The target was a C40 family peptidase from Enterobacterales, possibly a single domain of the full protein. Its site combined helical surfaces with neighbouring loops and strands, and the binder was a nanobody of 120 residues.

Target sequence: MNDDILTHAKRCTPAESCGYVVKTAFETVYLPCENISAEPGMYFRMSPEDYIRASFLGEVVALVHSHPGDGGQPYLSTVDRTLQIQSGLDWWLVSDERIHKFRCVPHLTGRQFEHGVTD

Starting nanobody: EVQLVESGGGLVQPGGSLRLSCTTSTSVSSLLLTGWYRQAPGKQRELVASINMLGFAVYADSMKGRFTISRDNARNTVFLEMNNLTTEDTAVYYCNAKRIRSRDSFVDYWGQGTQVTVSS

Predicted structure:
Amino acid sequence: MNDDILTHAKRCTPAESCGYVVKTAFETVYLPCENISAEPGMYFRMSPEDYIRASFLGEVVALVHSHPGDGGQPYLSTVDRTLQIQSGLDWWLVSDERIHKFRCVPHLTGRQFEHGVTD
Amino acid sequence: EVQLVESGGGLVQPGGSLRLSCTTSTSVSSLLLTGWYRQAPGKQRELVASINMLGFAVYADSMKGRFTISRDNARNTVFLEMNNLTTEDTAVYYCNAKRIRSRDSFVDYWGQGTQVTVSS
């Protein structure tokens, strides 16, 4: 699983990689996703359909993305933290060929995944 | 510059429902956050609900189960469906959008607001 995450991040460079970690009935797997950002070297964006597919496979444990290249920061940016808080998920970050794990603050209520993003 | 136009406010009886709309001048799916705040007279503006560019939504505790935020990307519109309204929901409701400026910054944009009045 961790090798899949690191290999995906390397393959995507200089673009940010992204995906989900999903706990199935049998194992925990990495689901690589397409970065659909207009500026994939600086940002990532994932389709809501990728989250829906991941959630049908099992329990989504984490969202994963990378900060590639020289100066890739091993921290979540302010934009990343804003997105993490609303997702309610742990976020894993690939930086410098390492996986950094950031827990979500659990006090937010009323979280849900929005349907109809493709409309 | 992002322009936000709210509609759907008005007068409603307690227990009633309203649907607010906010149309954005740019792609709503590219905005970091889009959502609703409200301000009653003499109170501070408070978050009601927001939805992010990945499709996740958050609600303030007091709106639990009564309000639903949704997004129509094709029409660049965010909706707030409000049910079981009480007089305590009377406020001006503002659409807010946060546009990414950099990895560590964003810019807030606000609509003009739409009045919701819950009165028998």
């Amino acid at each position: 699983m961790n090798d899949d995450i690191l290999t995906h991040a390397k393959r995507c460079t200089p673009a940010e990689s992204c995906g989900y970690v999903v706990k199935t009935a049998f194992e925990t797997v990495y689901l690589p996703c397409e970065n659909i950002s207009a500026e994939p070297g600086m940002y990532f964006r994932m389709s809501p359909e990728d989250y829906i597919r991941a959630s049908f496979l099992g329990e989504v444990v984490a969202l994963v993305h990378s900060h590639p290249g020289d100066g890739g920061q091993p921290y979540l940016s302010t934009v990343d933290r804003t997105l993490q808080i609303q997702s309610g998920l742990d976020w894993w970050l690939v930086s410098d060929e390492r996986i950094h794990k950031f827990r979500c603050v659990p006090h937010l209520t009323g979280r849900q995944f929005e349907h109809g993003v493709t409309d | 510059e992002v322009q936000l136009v709210e509609s759907g406010g008005g007068l409603v009886q307690p227990g009633g429902s309203l649907r607010l709309s906010c149309t954005t001048s740019t792609s709503v799916s590219s905005l970091l956050l889009t959502g609703w705040y409200r301000q009653a007279p003499g109170k501070q503006r408070e978050l009601v609900a927001s939805i992010n560019m990945l499709g996740f939504a958050v609600y303030a505790d007091s709106m639990k189960g009564r309000f639903t935020i949704s997004r129509d990307n094709a029409r660049n519109t965010v909706f707030l469906e409000m049910n079981n309204l009480t007089t305590e929901d009377t406020a001006v409701y503002y659409c807010n959008a946060k546009r990414i400026r950099s990895r560590d910054s964003f810019v807030d944009y606000w609509g003009q607001g739409t009045q919701v009045t819950v009165s028998s």

Numbering runs sequentially along each chain, without an antibody scheme, and all substitutions were in the nanobody. Every structure and outcome here is a computed prediction, untested by experiment.

## Design 1: positions 54 and 104

Leucine 54 to valine in CDR2 was paired with aspartate 104 to leucine in CDR3. Leu54 had packed against the target's Phe44, Met46, Leu83 and Trp91, while Asp104 hydrogen-bonded to its Thr78. The design scored far below the start, with no reliable pose. Shorter hydrophobic reach or lost hydrogen bonding could each have been responsible.

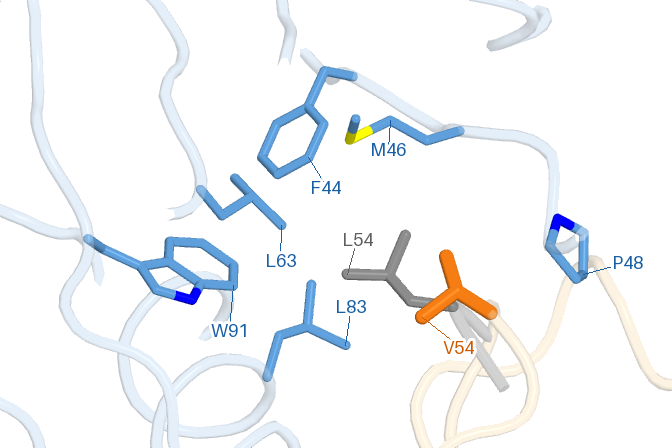
Leucine 54 to valine, overlaid on the earlier pose near Phe44, Met46, Leu83 and Trp91, with the old side chain gray, the new one orange and target residues blue. These views use one predicted model apiece and draw its polar contacts as dashes; the text counts only contacts that most of the models share.

## Design 2: positions 32 and 52

Leucine 32 to phenylalanine in CDR1 came with asparagine 52 to glutamate. Both original residues had touched the target's Leu83, with Leu32 also reaching Thr82 and Asn52 reaching Gln86. The predicted effect was strongly negative. Phe32 kept only Leu83 and Glu52 only Gln86, suggesting that the larger side chains fitted this helix poorly.

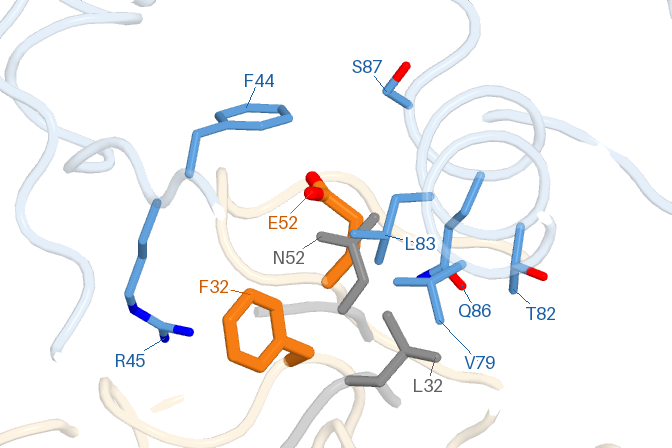
Leucine 32 to phenylalanine and asparagine 52 to glutamate, beside Thr82, Leu83 and Gln86.

## Design 3: positions 51 and 57

Isoleucine 51 to leucine and alanine 57 to threonine altered CDR2 residues that had only grazed the target around Gln86. The pair scored above the start and became the working design. Leu51 remained marginal, but Thr57 hydrogen-bonded to the backbone of the target's Glu114, a plausible source of the gain at this stage.

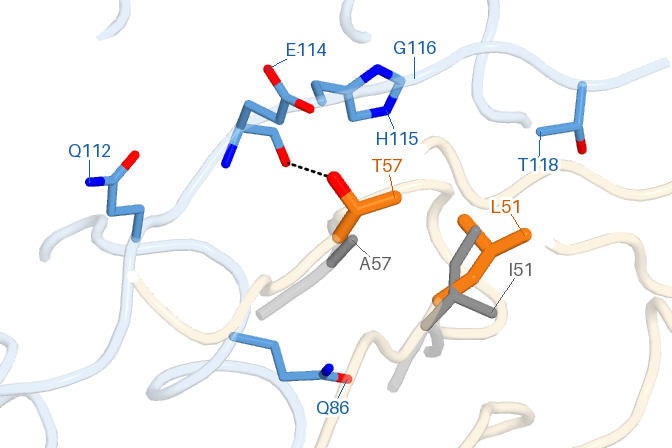
Isoleucine 51 to leucine and alanine 57 to threonine, near Gln86, Glu114 and Gly116.

## Design 4: positions 58 and 104

Valine 58 to aspartate accompanied aspartate 104 to serine. Val58 had rested on the target's Gln86, Arg111 and Phe113, and Asp104 had bonded to Thr78. The design scored far below the working design. Asp58 gained a salt bridge to Arg111, but Ser104 held Thr78 only through its own backbone. Losing the carboxylate's hydrogen bonds may have outweighed the new charge pair.

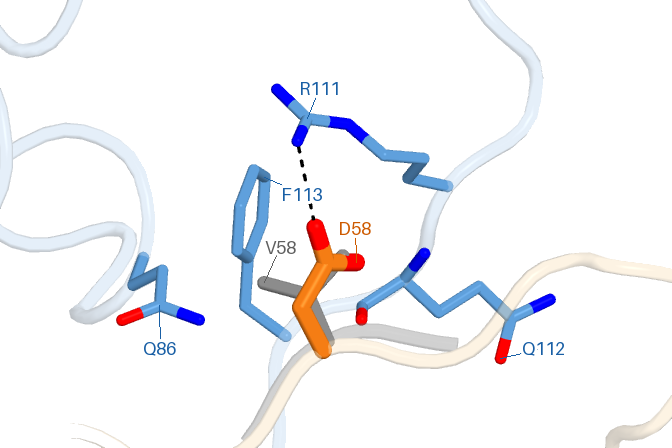
Valine 58 to aspartate, beside Gln86, Arg111 and Phe113.

## Design 5: positions 101 and 103

Arginine 101 to tyrosine and arginine 103 to isoleucine both fell in CDR3. Arg101 had brushed the target's Tyr43, whereas Arg103 hydrogen-bonded to Met42, Ser77 and Val79. The pair was predicted to weaken binding greatly, and no dependable pose emerged. Arg103 had more to lose, making its replacement the likelier cause.

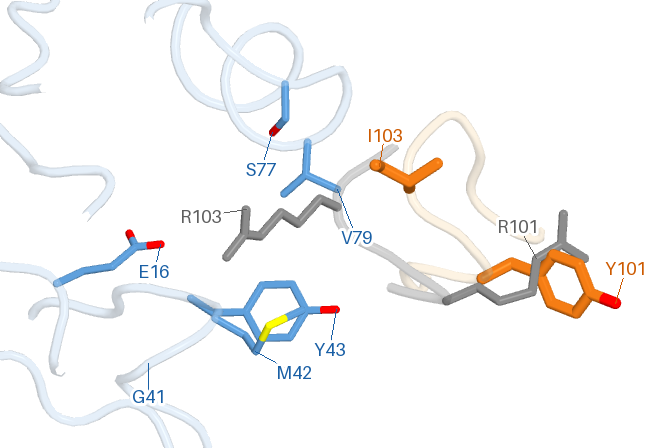
Arginine 101 to tyrosine and arginine 103 to isoleucine, overlaid on the earlier pose near Met42, Tyr43, Ser77 and Val79.

## Design 6: positions 30 and 52

Serine 30 to proline was combined with asparagine 52 to arginine. Ser30 had skimmed the target's Arg45, and Asn52 had lain against Leu83 and Gln86. The predicted effect was sharply negative, leaving the pose uncertain. Arginine may have been too bulky against the helix, or proline may have distorted CDR1.

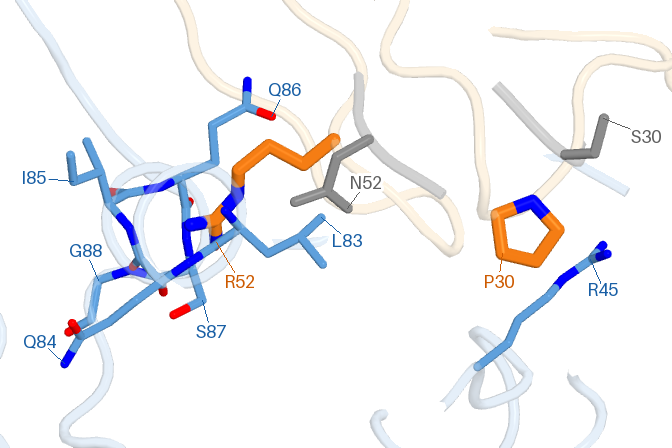
Serine 30 to proline and asparagine 52 to arginine, overlaid on the earlier pose near Arg45, Leu83 and Gln86.

## Design 7: positions 51 and 104

Leucine 51 to phenylalanine changed a residue with little target contact, and aspartate 104 to proline changed the partner of the target's Thr78. The design scored far below the working design and could not be placed with confidence. Proline lacks both a carboxylate and a backbone NH, which probably hurt, although the bulk of Phe51 may also have mattered.

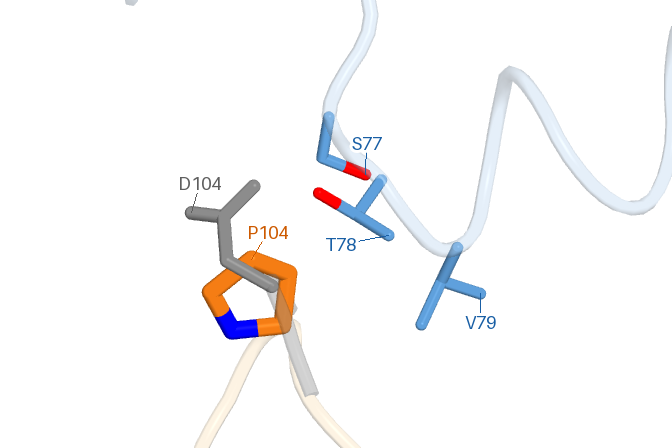
Aspartate 104 to proline, overlaid on the earlier pose beside Ser77, Thr78 and Val79.

## Design 8: positions 55 and 56

Glycine 55 to serine came with phenylalanine 56 to leucine. Gly55 had shared a backbone hydrogen bond with the target's Gly116, and Phe56 had packed on Tyr51, Ser87, Leu89 and His115. The design scored below the working design. Ser55 bonded to Thr118 instead, while Leu56 kept Tyr51 and reached Val117 and Gln86. Contacts from the binder's Ser29 and Met53 to the target's Arg45 disappeared, so the loop's rearrangement may have cost more than it gained.

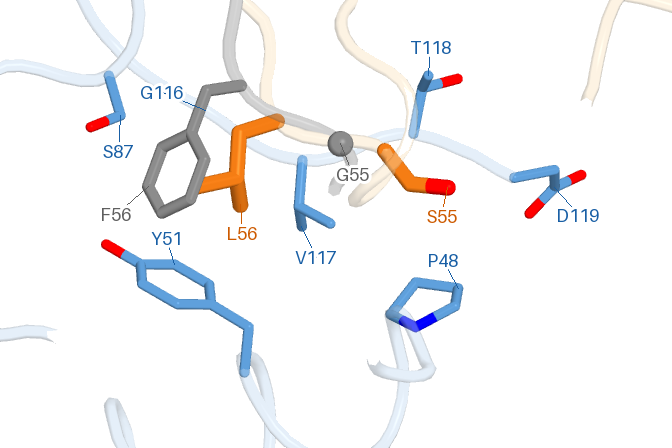
Glycine 55 to serine and phenylalanine 56 to leucine, near Pro48, Tyr51, Val117 and Thr118.

## Design 9: positions 54 and 106

Leucine 54 to isoleucine was joined by phenylalanine 106 to tyrosine. Leu54 had occupied the hydrophobic patch around the target's Phe44, while Phe106 lightly touched Thr78 and Thr82. The predicted effect was large and negative. Tyr106 stayed peripheral, and Ile54 retained Phe44, Leu83 and Trp91 but lost Arg45 and Met46. Branching close to the backbone, as in valine, probably suited this patch poorly.

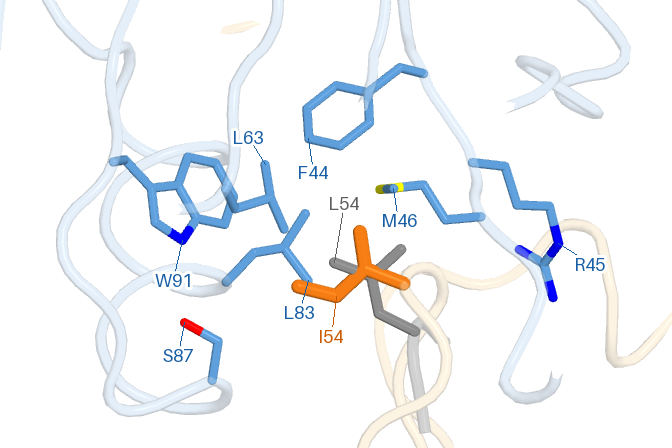
Leucine 54 to isoleucine, among Phe44, Arg45, Met46, Leu83 and Trp91.

## Design 10: positions 29 and 103

Serine 29 to phenylalanine accompanied arginine 103 to tyrosine. Ser29 had hydrogen-bonded to the target's Arg45, and Arg103 to Met42, Ser77 and Val79. These substitutions were predicted to weaken binding substantially. Phe29 traded its side-chain bond for packing, while Tyr103 reached His67 but lost Met42 and Val79. Aromatic packing seemed a poor exchange for those hydrogen bonds.

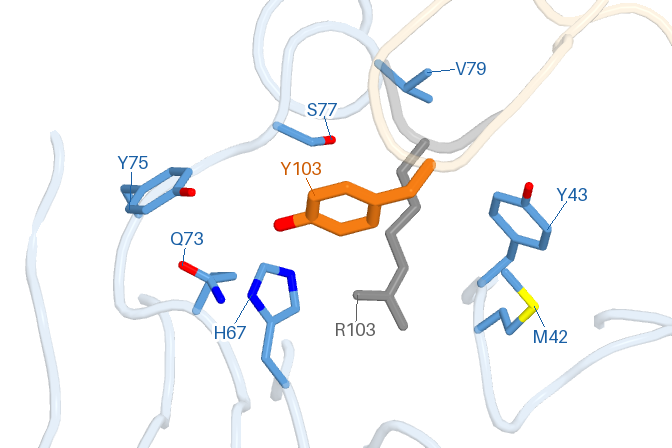
Arginine 103 to tyrosine, near Met42, His67, Ser77 and Val79.

## Design 11: positions 53 and 56

Methionine 53 to aspartate was paired with phenylalanine 56 to threonine. Met53 had lain against the target's Arg45, and Phe56 against the patch around Tyr51. The result scored far below the working design. Asp53 formed a salt bridge with Arg45, but the pose shifted and Thr56 lost Tyr51, Leu89 and His115. The charge pair apparently could not compensate for the lost packing.

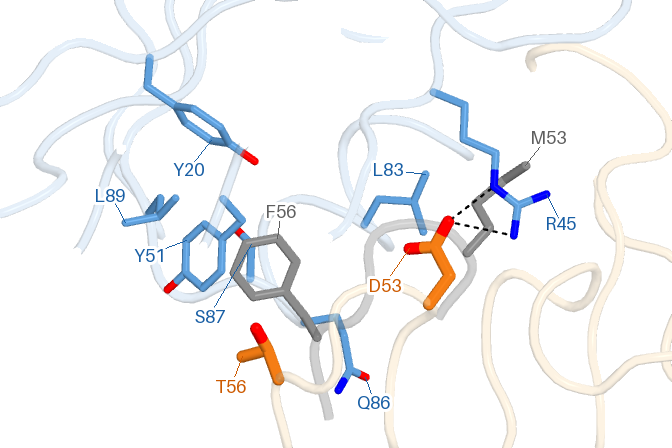
Methionine 53 to aspartate and phenylalanine 56 to threonine, near Arg45, Tyr51, Ser87 and Leu89.

## Design 12: positions 54 and 56

Leucine 54 to lysine and phenylalanine 56 to tyrosine altered the residues covering the target's Phe44 and Tyr51 patches, respectively. The predicted effect was heavily negative, and no pose was convincing. Burying a charge among hydrophobic residues was the likelier problem, though tyrosine's hydroxyl was not tested separately.

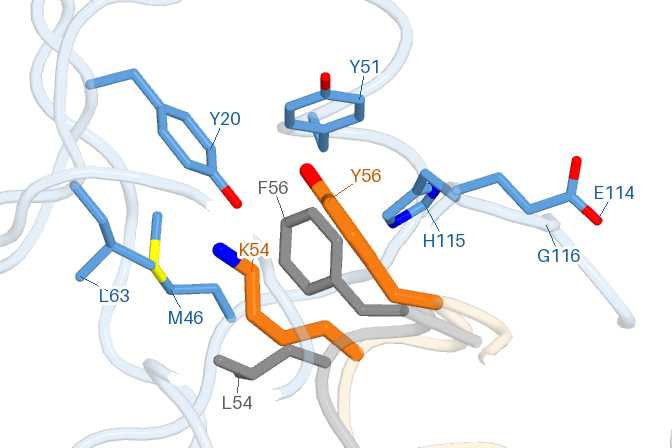
Leucine 54 to lysine and phenylalanine 56 to tyrosine, overlaid on the earlier pose near Met46, Tyr51 and Leu63.

## Design 13: positions 52 and 56

Asparagine 52 to aspartate came with phenylalanine 56 to serine. Asn52 had contacted the target's Leu83 and Gln86, and Phe56 its Tyr51 and neighbours. This design scored far below the working design, without a trustworthy pose. Both a charge beside Leu83 and the removal of hydrophobic cover from Tyr51 could have contributed.

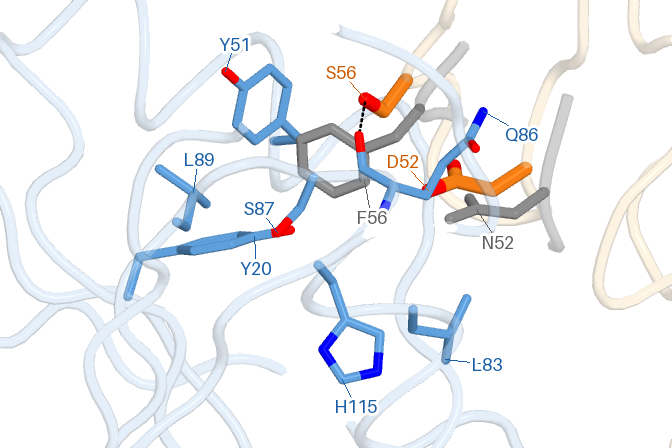
Asparagine 52 to aspartate and phenylalanine 56 to serine, near Tyr51, Leu83, Gln86 and Leu89.

## Design 14: positions 56 and 58

Phenylalanine 56 to isoleucine was combined with valine 58 to asparagine. Phe56 had covered the target's Tyr51, Ser87, Leu89 and His115, and Val58 its Gln86, Arg111 and Phe113. The pair was predicted to strengthen binding and became the working design. Ile56 kept Tyr51 and Ser87 and bonded to Gln86 through its own backbone, while Asn58 bonded to the backbone of Gln86. Added hydrogen bonding with Tyr51 still covered may explain the gain, even though the binder's Leu54 lost contact with Leu83 and Trp91.

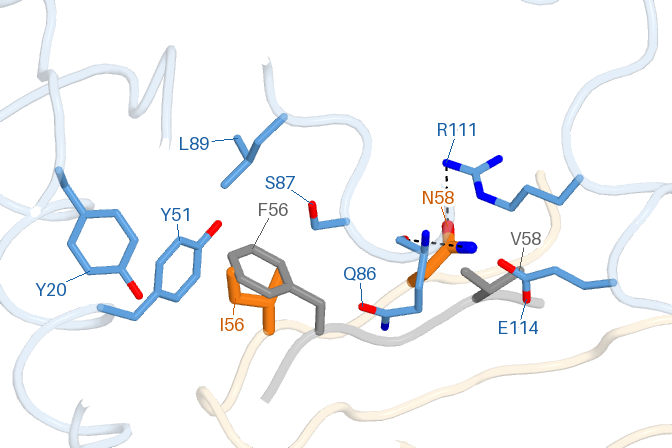
Phenylalanine 56 to isoleucine and valine 58 to asparagine, near Tyr51, Gln86, Ser87 and Arg111.

## Design 15: positions 56 and 107

Isoleucine 56 to valine shortened the side chain on the target's Tyr51 and Ser87, and valine 107 to proline changed a CDR3 residue with no steady contact. The design scored far below the working design, and its pose was unresolved. Valine may have been too short, or proline may have reshaped CDR3.

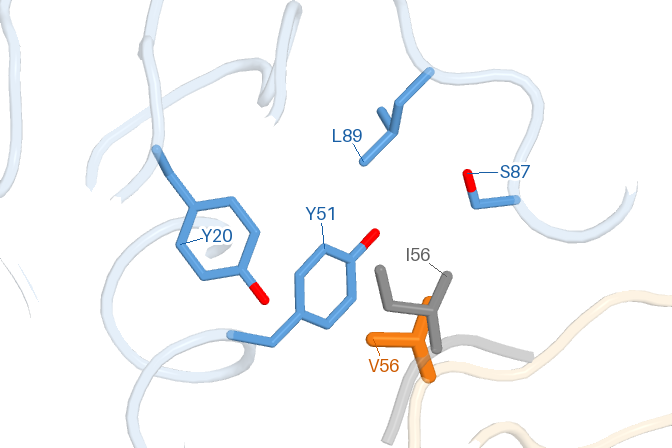
Isoleucine 56 to valine, overlaid on the earlier pose near Tyr51 and Ser87.

## Design 16: positions 55 and 59

Glycine 55 to phenylalanine accompanied tyrosine 59 to phenylalanine. Gly55 had grazed the target's Pro48 and Tyr51, while Tyr59 had no lasting contact. The predicted effect was strongly negative. Phe59 remained uninvolved and Phe55 packed on Pro48, but contacts with the target's Arg45, Thr78 and Thr82 were lost elsewhere. The CDR2 turn may have needed glycine's small size or flexibility.

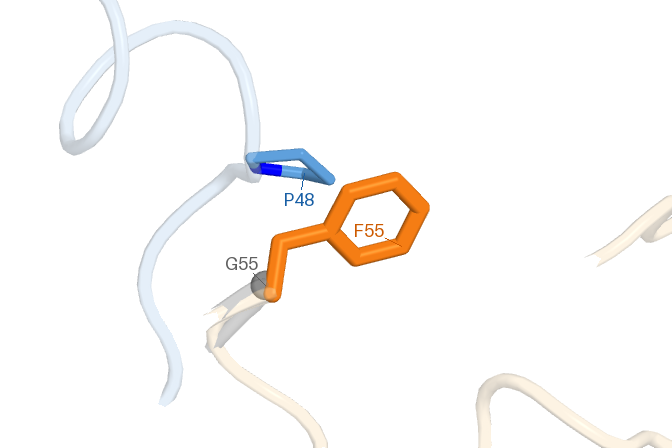
Glycine 55 to phenylalanine, beside Pro48.

## Design 17: positions 53 and 57

Methionine 53 to isoleucine came with threonine 57 to tyrosine. Met53 had packed on the target's Arg45, while Thr57 by now only brushed Gln86. The pair scored above the working design and was kept. Both new residues made the same contacts as before, and the binder's Arg103 gained packing on the target's His67. The contacts did not clearly explain the gain.

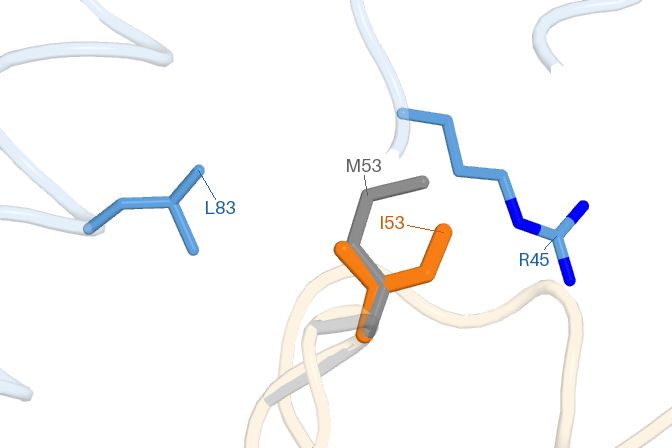
Methionine 53 to isoleucine, near Arg45 and Leu83.

## What the predictions favored

Design 17 was the best overall, scoring far above the start with a confidently modelled interface. It carried Leu51, Ile53, Ile56, Tyr57 and Asn58, all in CDR2.

Final nanobody: EVQLVESGGGLVQPGGSLRLSCTTSTSVSSLLLTGWYRQAPGKQRELVASLNILGIYNYADSMKGRFTISRDNARNTVFLEMNNLTTEDTAVYYCNAKRIRSRDSFVDYWGQGTQVTVSS

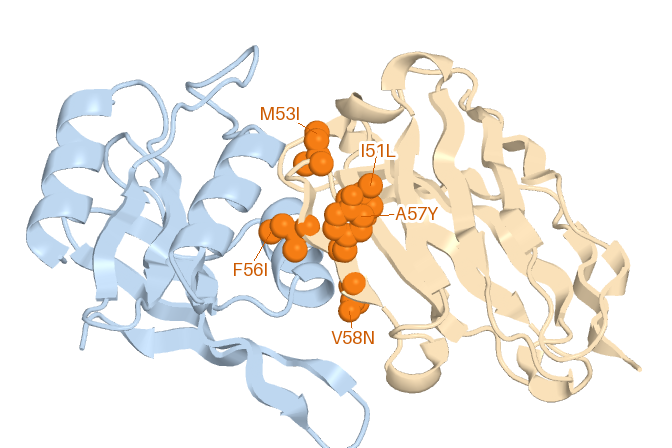
The final complex, with the target pale blue, the binder pale orange and side chains that differ from the start as orange spheres.

Because substitutions came in pairs, individual preferences remained inferences. In CDR2, the predictions favored leucine at 54 against the target's Phe44 and Met46, glycine at 55, and hydrophobic side chains at 53 and 56, with isoleucines meeting Arg45 and Tyr51. The target's Gln86 was a hub for neutral polar partners, hydrogen-bonding with the binder's Ser50, Asn52 and Asn58 and the backbone of Ile56.

In CDR3, they favored keeping Arg103 and Asp104, which bonded to the target's Ser77 to Val79 stretch. The binder's Leu32, Ile100 and Phe106 added hydrophobic packing along the helix from Thr78 to Leu83.

The changes to avoid, on these predictions, were charges at 52 or 54, valine or isoleucine at 54, small side chains at 56, and replacement of Gly55, Arg103 or Asp104. Designs that introduced proline or made new salt bridges to the target's Arg45 or Arg111 also scored poorly, so preserving close packing and hydrogen bonds appeared to matter more than adding charge pairs.